Client: What surface does this nanobody cover on its target, the tRNA-modification protein TsaB?

Consultant: A mostly helical patch, with hydrophobic side chains flanked by polar ones. Every structure and binding effect here comes from computation, and none is an experimental measurement.

Client: Here is the target: MRVVALDTSARMGGVALQDGDHLLIDATVEMERKHSERLLPTLAWAMETVGWCGASVGLVAVTHGPGAFTGVRAGVTVAKTLAFGWGVDVVAFSTMDAIAHGHRHARRPLHVLFDARKQQVYSARYTPSAGGGRLVRMGDIACCLPDEALRDHAPDTLYVGDGSEAYRHVIEAKGGEIADGPAGLCRPGHVAALAARHVSDAASALPEAHALAPLYVRRPEAEVRADGADGR

And the starting nanobody, numbered sequentially: QVQLVESGGGLVQAGGSLRLSCAASGFSSDILLMAWYRQAPGKEREWVAAILVLDDDTKYADSVKGRFTISRDNAKNTVYLQMNSLKPEDTAVYYCYVVSDREYWGQGTQVTVSA

The two are predicted to dock like this:
Amino acid sequence: MRVVALDTSARMGGVALQDGDHLLIDATVEMERKHSERLLPTLAWAMETVGWCGASVGLVAVTHGPGAFTGVRAGVTVAKTLAFGWGVDVVAFSTMDAIAHGHRHARRPLHVLFDARKQQVYSARYTPSAGGGRLVRMGDIACCLPDEALRDHAPDTLYVGDGSEAYRHVIEAKGGEIADGPAGLCRPGHVAALAARHVSDAASALPEAHALAPLYVRRPEAEVRADGADGR
Amino acid sequence: QVQLVESGGGLVQAGGSLRLSCAASGFSSDILLMAWYRQAPGKEREWVAAILVLDDDTKYADSVKGRFTISRDNAKNTVYLQMNSLKPEDTAVYYCYVVSDREYWGQGTQVTVSA
């Protein structure tokens, strides 16, 4: 199955094209305030380069956050529109789960921090699975103060995301290590990989796959935006 | 500022043809999709036809397949709906719909098909 994967949740974003297990393109471009202007030309270039047409695409995948509000909206709008126009399903993934997938072979805890403005962060913690090759999210994605996010710092934790840059001194004082540069990015290729696994796992295929309708379809419930919803 | 200017509506006998146009201007972001919706009296607005700007791929509602053709002019940012073999059931207000950074709607143009 041919997957078109999109990410515009942060300053860097872009597209990936994957056919089954074969990643063909993973293109990351600076998007800052230009998500709407840069996403579609990047996709057009990618599809032309590999000789894909819309009729050959089987699935559209996108990150739906957390992240920059206008960037997430642009990516979701493009994904829904392409899925509608090509007559295919759209699936959505957490930005943080996509970043964690890039670190899936780590033998140490991972802590994803994104700057949420107003001196807050989006925070998600991950631990290696017993069998390896996967990180398991420990609880819901939170929006909280940096001090609260760092309160339960685990030994040997690797930190990623632009929130870890903003609070580098605090993290390093607690003995945390920060993965910077490309290692800290949400990569469209990881979104494509999550989508390919989603296709293989029929038990997990239900939630967002039903968002095939025109742009007026109700948004899926925000499993990825588990904003500390204690009461539900 | 974004503007969508629709034209080409009117009264036509069953079996006749009309061509709708929608000129899009004032977009700061790339246009992703251009489409037509329609709303008959007492009915909900329904999708009719769409064209993706990325690859010019087209899609049609089952009720209009083979009778309607959507196309666009890249140089003028204009979308067209050629409506052939019109039926009284096609009587509606037809709306231009454009997606870029968000969705935009035209004010609509009346199409009336007399029996």

What about alanine 50 to leucine, in CDR2?

Consultant: Ala50 only grazes the target's Phe84. The mutation is predicted to diminish binding sharply, leaving no reliable pose. There is probably too little room for leucine.

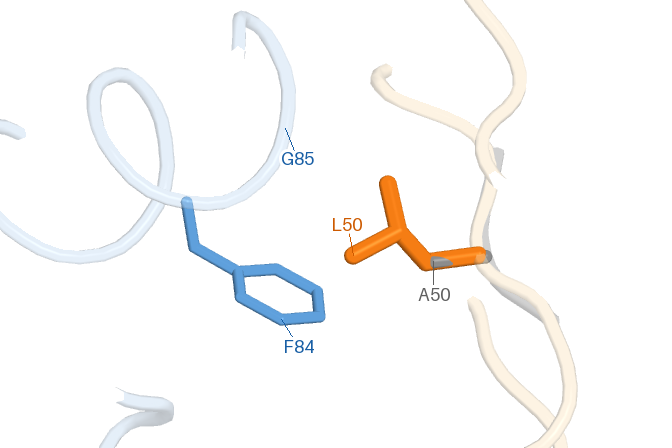
Alanine 50 to leucine overlaid on the earlier pose near Phe84 and Gly85, with the old side chain gray, the new orange and target residues blue. These views use one predicted model apiece and draw its polar contacts as dashes; the discussion ignores those that don't recur across predictions.

Client: Serine 28 to histidine in CDR1, with leucine 52 to isoleucine in CDR2?

Consultant: Ser28 brushes the target's Glu37, while Leu52 rests on Thr81, Leu82, Gly85 and Trp86. The pair is predicted to be deleterious, and the pose becomes uncertain. Isoleucine's branching may fit poorly, but neither mutation is isolated.

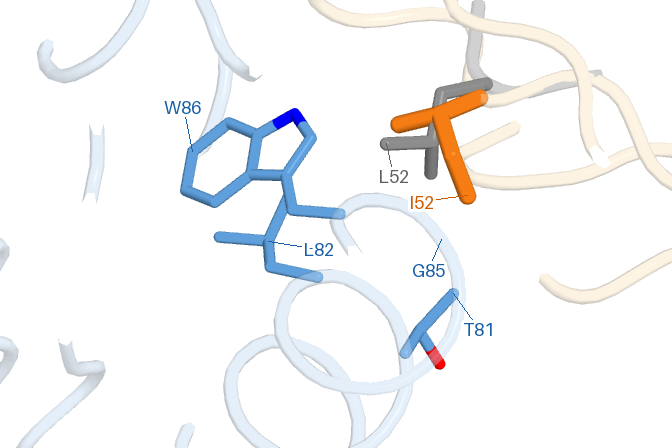
Leucine 52 to isoleucine overlaid on the earlier pose, with Thr81, Leu82, Gly85 and Trp86.

Client: Leucine 32 to valine, in CDR1?

Consultant: Leu32 lies against the target's Leu40, Val78 and Thr81. This mutant is predicted to be strongly deleterious, with no dependable pose. Valine's shorter reach may cost packing that this particular design cannot spare.

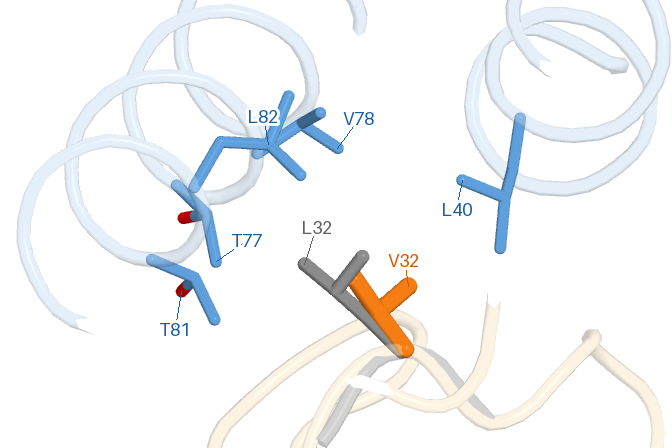
Leucine 32 to valine overlaid on the earlier pose, near Leu40, Val78 and Thr81.

Client: Aspartate 30 to proline, also in CDR1?

Consultant: Asp30 skims the target's Glu37 and Pro41. Proline is predicted to boost binding, making this the best design so far. It settles against Ser36, although the binder's Leu54 loses contact with Leu40. It may stiffen the loop and relieve repulsion from Glu37.

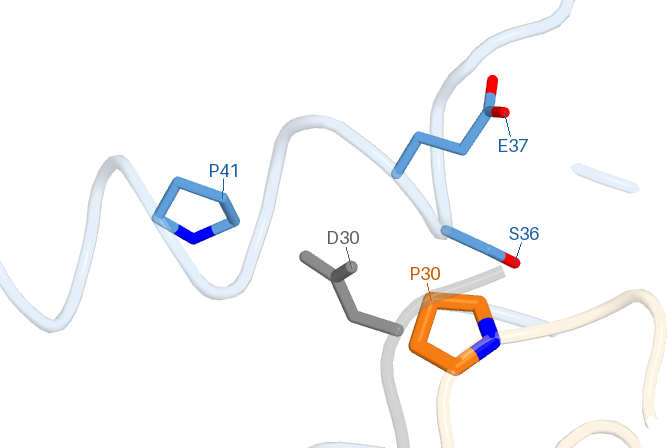
Aspartate 30 to proline, with Ser36, Glu37 and Pro41.

Client: Building on that, leucine 32 to glycine?

Consultant: Leu32 now meets the target's Leu40, Thr77, Val78 and Thr81. Glycine is predicted to diminish binding greatly, and no convincing pose emerges. Removing the side chain presumably leaves this hydrophobic patch unfilled.

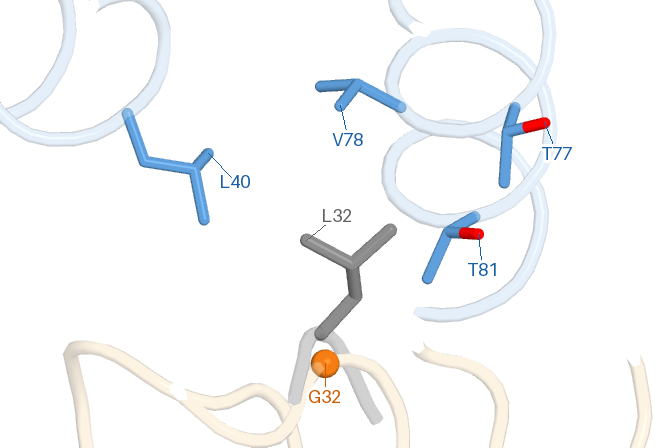
Leucine 32 to glycine overlaid on the earlier pose, with Leu40, Thr77, Val78 and Thr81.

Client: In CDR3, valine 99 to isoleucine with arginine 102 to aspartate?

Consultant: Val99 lightly touches the target's Thr77 and Thr81, and Arg102 has no lasting partner. The pair is predicted to be beneficial, and both are kept. Ile99 makes the same faint contacts, while Asp102 forms a salt bridge with the target's Arg73. Charge pairing is a plausible reason, though this mutant cannot apportion the credit.

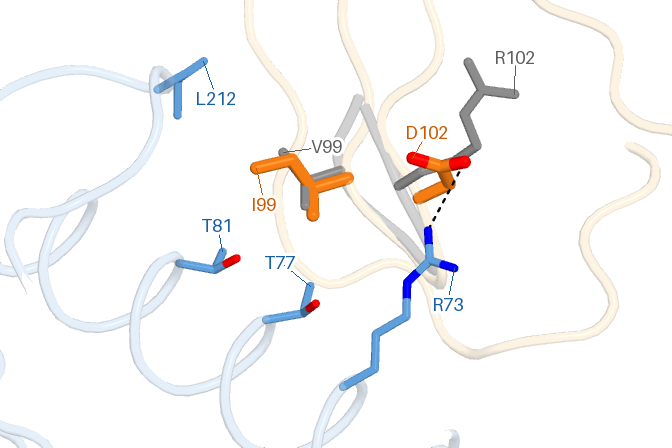
Valine 99 to isoleucine and arginine 102 to aspartate, with Arg73, Thr77 and Thr81.

Client: Proline 30 to aspartate, together with isoleucine 99 to valine?

Consultant: Pro30 sits on the target's Ser36 and Glu37, and Ile99 grazes Thr77 and Thr81. Reverting both is predicted to diminish binding. Val99 packs against Thr81, but Asp30 only brushes Leu40 and Pro41, and the binder's Leu32, Leu52 and Asp57 each lose a contact. That fits proline helping to seat the binder, without excluding a role for Ile99.

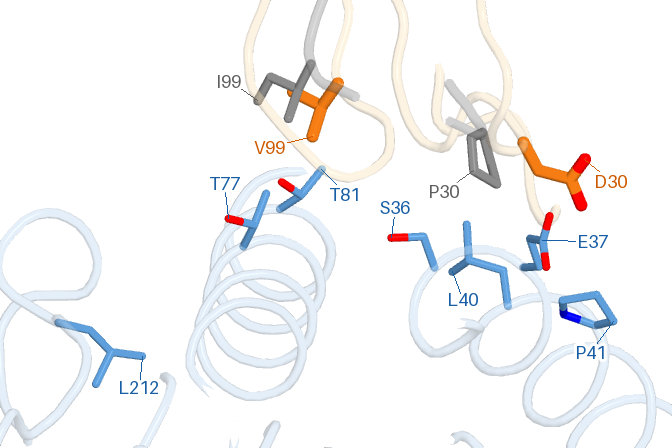
Proline 30 to aspartate and isoleucine 99 to valine, with Ser36, Glu37, Leu40, Pro41, Thr77 and Thr81.

Client: Aspartate 102 to arginine alone?

Consultant: Asp102 pairs with the target's Arg73. The reversal is predicted to be highly deleterious. Arginine finds no stable contact and puts positive charge near positive charge. This isolates position 102 and suggests that its salt bridge matters.

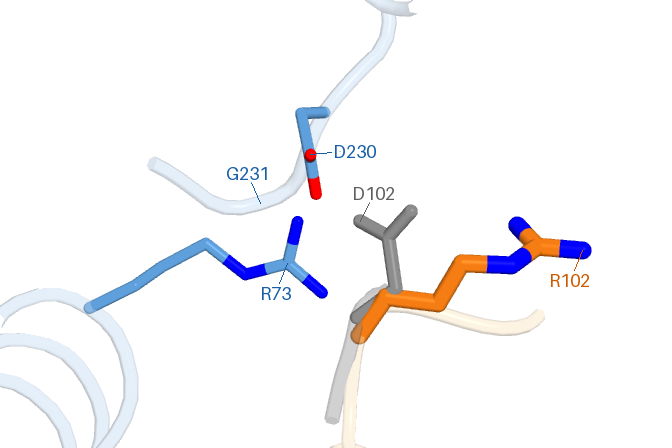
Aspartate 102 to arginine, with Arg73, Asp230 and Gly231.

Client: Leucine 52 to histidine?

Consultant: Leu52 nestles against the target's Thr81, Leu82 and Trp86. Histidine is predicted to diminish binding severely, with no trustworthy pose. A flat, polar ring probably suits this largely nonpolar site poorly.

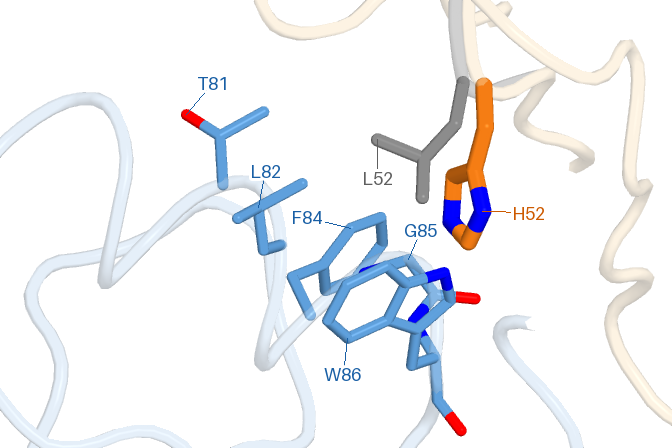
Leucine 52 to histidine overlaid on the earlier pose, near Thr81, Leu82 and Trp86.

Client: Aspartate 57 to serine, in CDR2?

Consultant: Asp57 leans on the target's Trp86. Serine is predicted to boost binding greatly, giving the best design so far. It only skims Gly85 and Trp86, but the binder's Ile99 now packs against Leu215, and its Asp101 backbone hydrogen-bonds to Arg73. Removing a charge from beside the tryptophan may let the whole binder settle better.

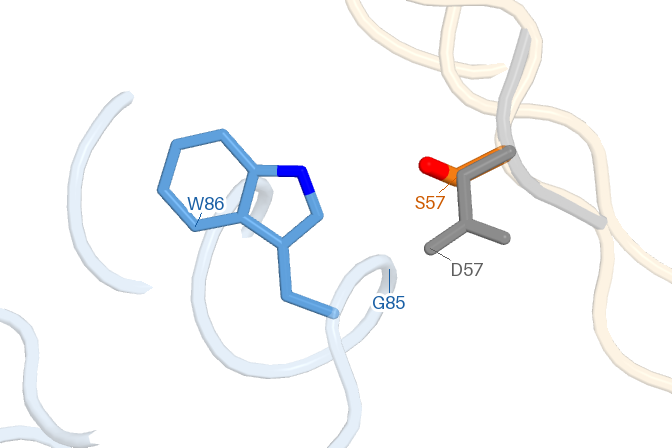
Aspartate 57 to serine, with the old binder overlaid on the new pose, near Gly85 and Trp86.

Client: Lysine 59 to tyrosine, further along CDR2?

Consultant: Lys59 hydrogen-bonds to the backbone of the target's Phe84. The mutation is predicted to be very deleterious, and the pose is unresolved. A rigid ring probably cannot deliver a donor where flexible lysine does.

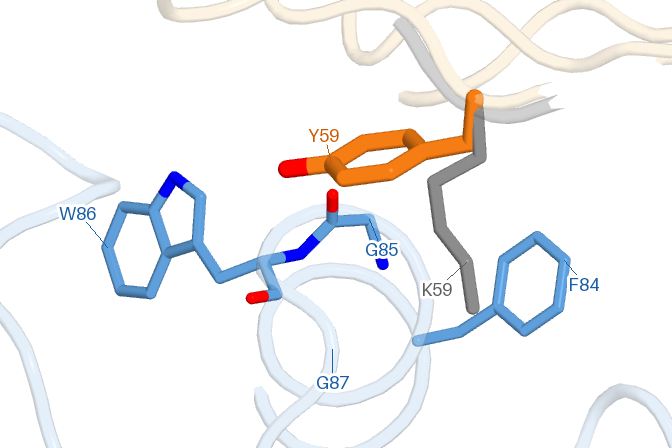
Lysine 59 to tyrosine overlaid on the earlier pose, near Phe84, Gly85 and Trp86.

Client: Leucine 32 to valine with serine 57 to aspartate?

Consultant: Leu32 contacts the target's Leu40, Thr77, Val78 and Thr81, while Ser57 brushes Gly85 and Trp86. Together they are predicted to diminish binding sharply. Val32 retains only Thr81, and Asp57 touches as lightly as serine. The binder also loses Pro30's contact with Ser36, Ile99's with Leu215 and Asp101's with Arg73. Either mutation could contribute.

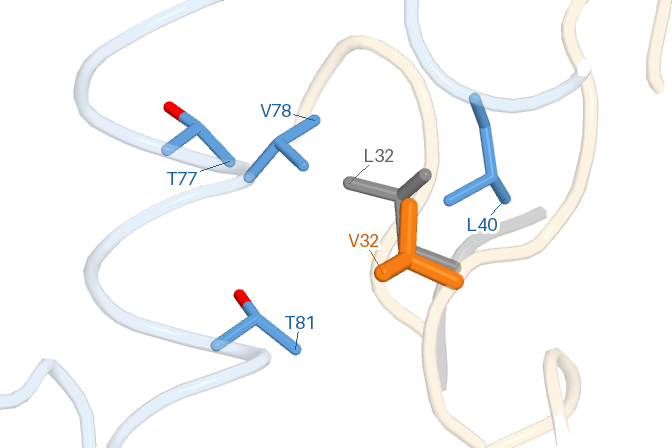
Leucine 32 to valine, with Leu40, Thr77, Val78 and Thr81.

Client: And leucine 32 to valine, keeping Ser57?

Consultant: Leu32 starts with those same partners. This mutant is predicted to be roughly neutral, so leucine stays. Val32 holds the target's Leu40 and Thr81. The Ser36 contact and Asp101's hydrogen bond vanish, but the binder's Asp55 bonds to the Gly54 backbone and Lys59 packs against Phe84. Both earlier Val32 mutants carry Asp57, so Ser57 may make the shorter side chain affordable.

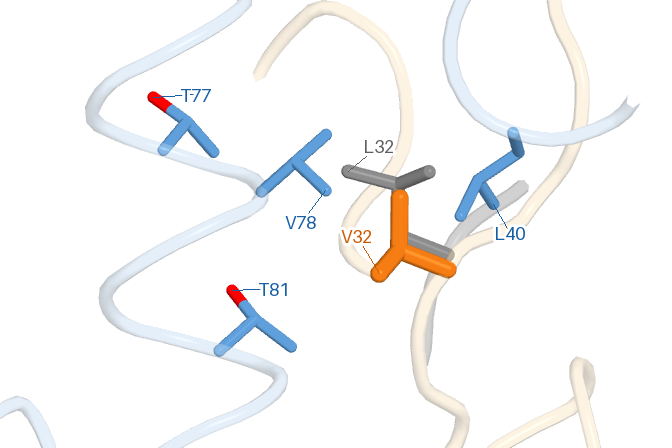
Leucine 32 to valine, beside Leu40, Thr77, Val78 and Thr81.

Client: Leucine 32 to aspartate with leucine 52 to proline?

Consultant: Leu32 covers the target's Leu40, Thr77, Val78 and Thr81, and Leu52 covers Thr81, Leu82, Gly85 and Trp86. The combination is predicted to be strongly deleterious, with no credible pose. Burying a charge or distorting CDR2 could each explain it.

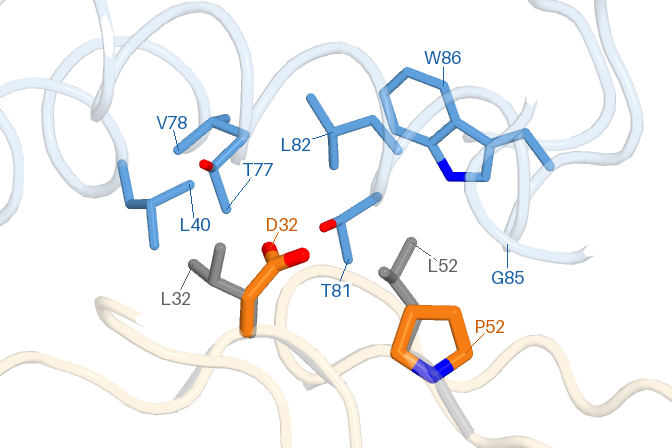
Leucine 32 to aspartate and leucine 52 to proline overlaid on the earlier pose, near Leu40, Val78, Thr81, Leu82 and Trp86.

Client: Serine 28 to histidine with leucine 54 to phenylalanine?

Consultant: Ser28 grazes the target's Glu37, and CDR2's Leu54 lies on Leu43, Ala44 and Trp86. The pair is predicted to boost binding and becomes the best design so far. His28 remains peripheral, while Phe54 keeps leucine's partners and adds Leu40, Met47 and Leu82. The binder's Lys59 also packs against Phe84. The ring probably fills the hydrophobic pocket better, though its effect is not isolated.

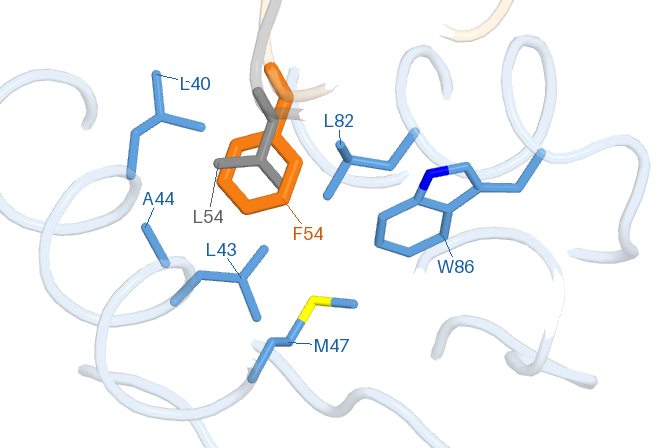
Leucine 54 to phenylalanine, with Leu40, Leu43, Ala44, Met47, Leu82 and Trp86.

Client: In CDR2, aspartate 55 to methionine with lysine 59 to methionine?

Consultant: Asp55 hydrogen-bonds to the target's Trp86, while Lys59 bonds to the Phe84 backbone and lies against Phe84 and Gly85. This mutant is predicted to diminish binding greatly, leaving the pose in doubt. Methionine is a poor substitute in either hydrogen bond, and either loss may be responsible.

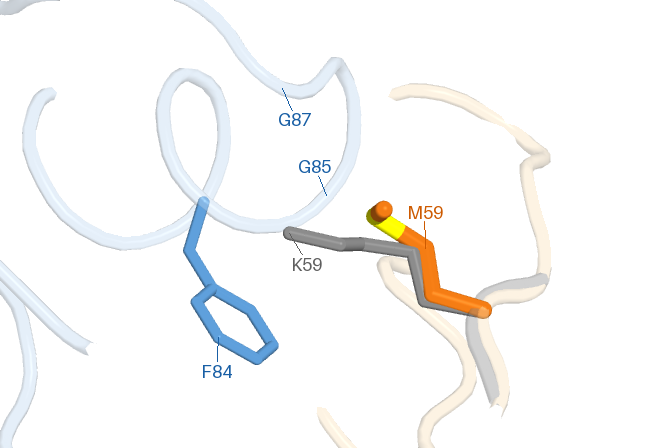
Lysine 59 to methionine overlaid on the earlier pose, with Phe84, Gly85 and Gly87.

Client: Which design comes out best overall?

Consultant: The one with His28, Pro30, Phe54, Ser57, Ile99 and Asp102. It is predicted to bind far better than the start, with a confidently modelled interface.

Its sequence is: QVQLVESGGGLVQAGGSLRLSCAASGFHSPILLMAWYRQAPGKEREWVAAILVFDDSTKYADSVKGRFTISRDNAKNTVYLQMNSLKPEDTAVYYCYVISDDEYWGQGTQVTVSA

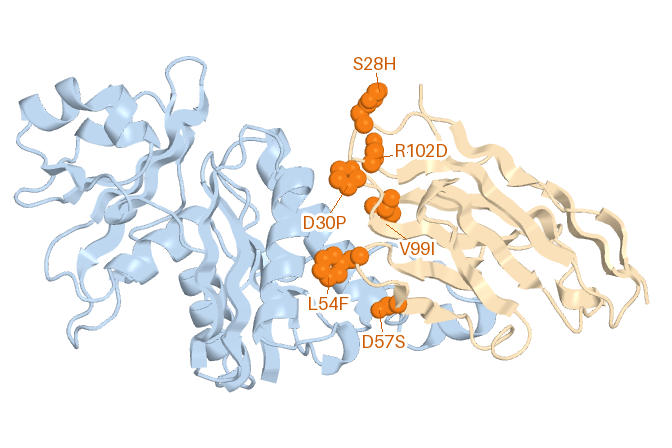
The final complex, with the target pale blue, the binder pale orange and side chains that differ from the start as orange spheres.

Client: So what does this target want?

Consultant: The predictions favor a hydrophobic center: leucines at binder positions 32 and 52 around the target's Thr81, and phenylalanine at 54 between Leu40 and Trp86. The binder's Leu33, Trp47 and small Ala50 cover Phe84, while Ile99 reaches Leu215.

Around that center, they favor proline at 30, small uncharged serine at 57 and aspartate at 102 facing the target's Arg73. They also favor keeping the hydrogen bonds from the binder's Asp55 to Trp86 and Lys59 to Phe84.

They disfavor leucine at 50, histidine at 52, aspartate at 57, tyrosine at 59, arginine at 102 and glycine at 32, where even valine is tolerated only in a design carrying Ser57.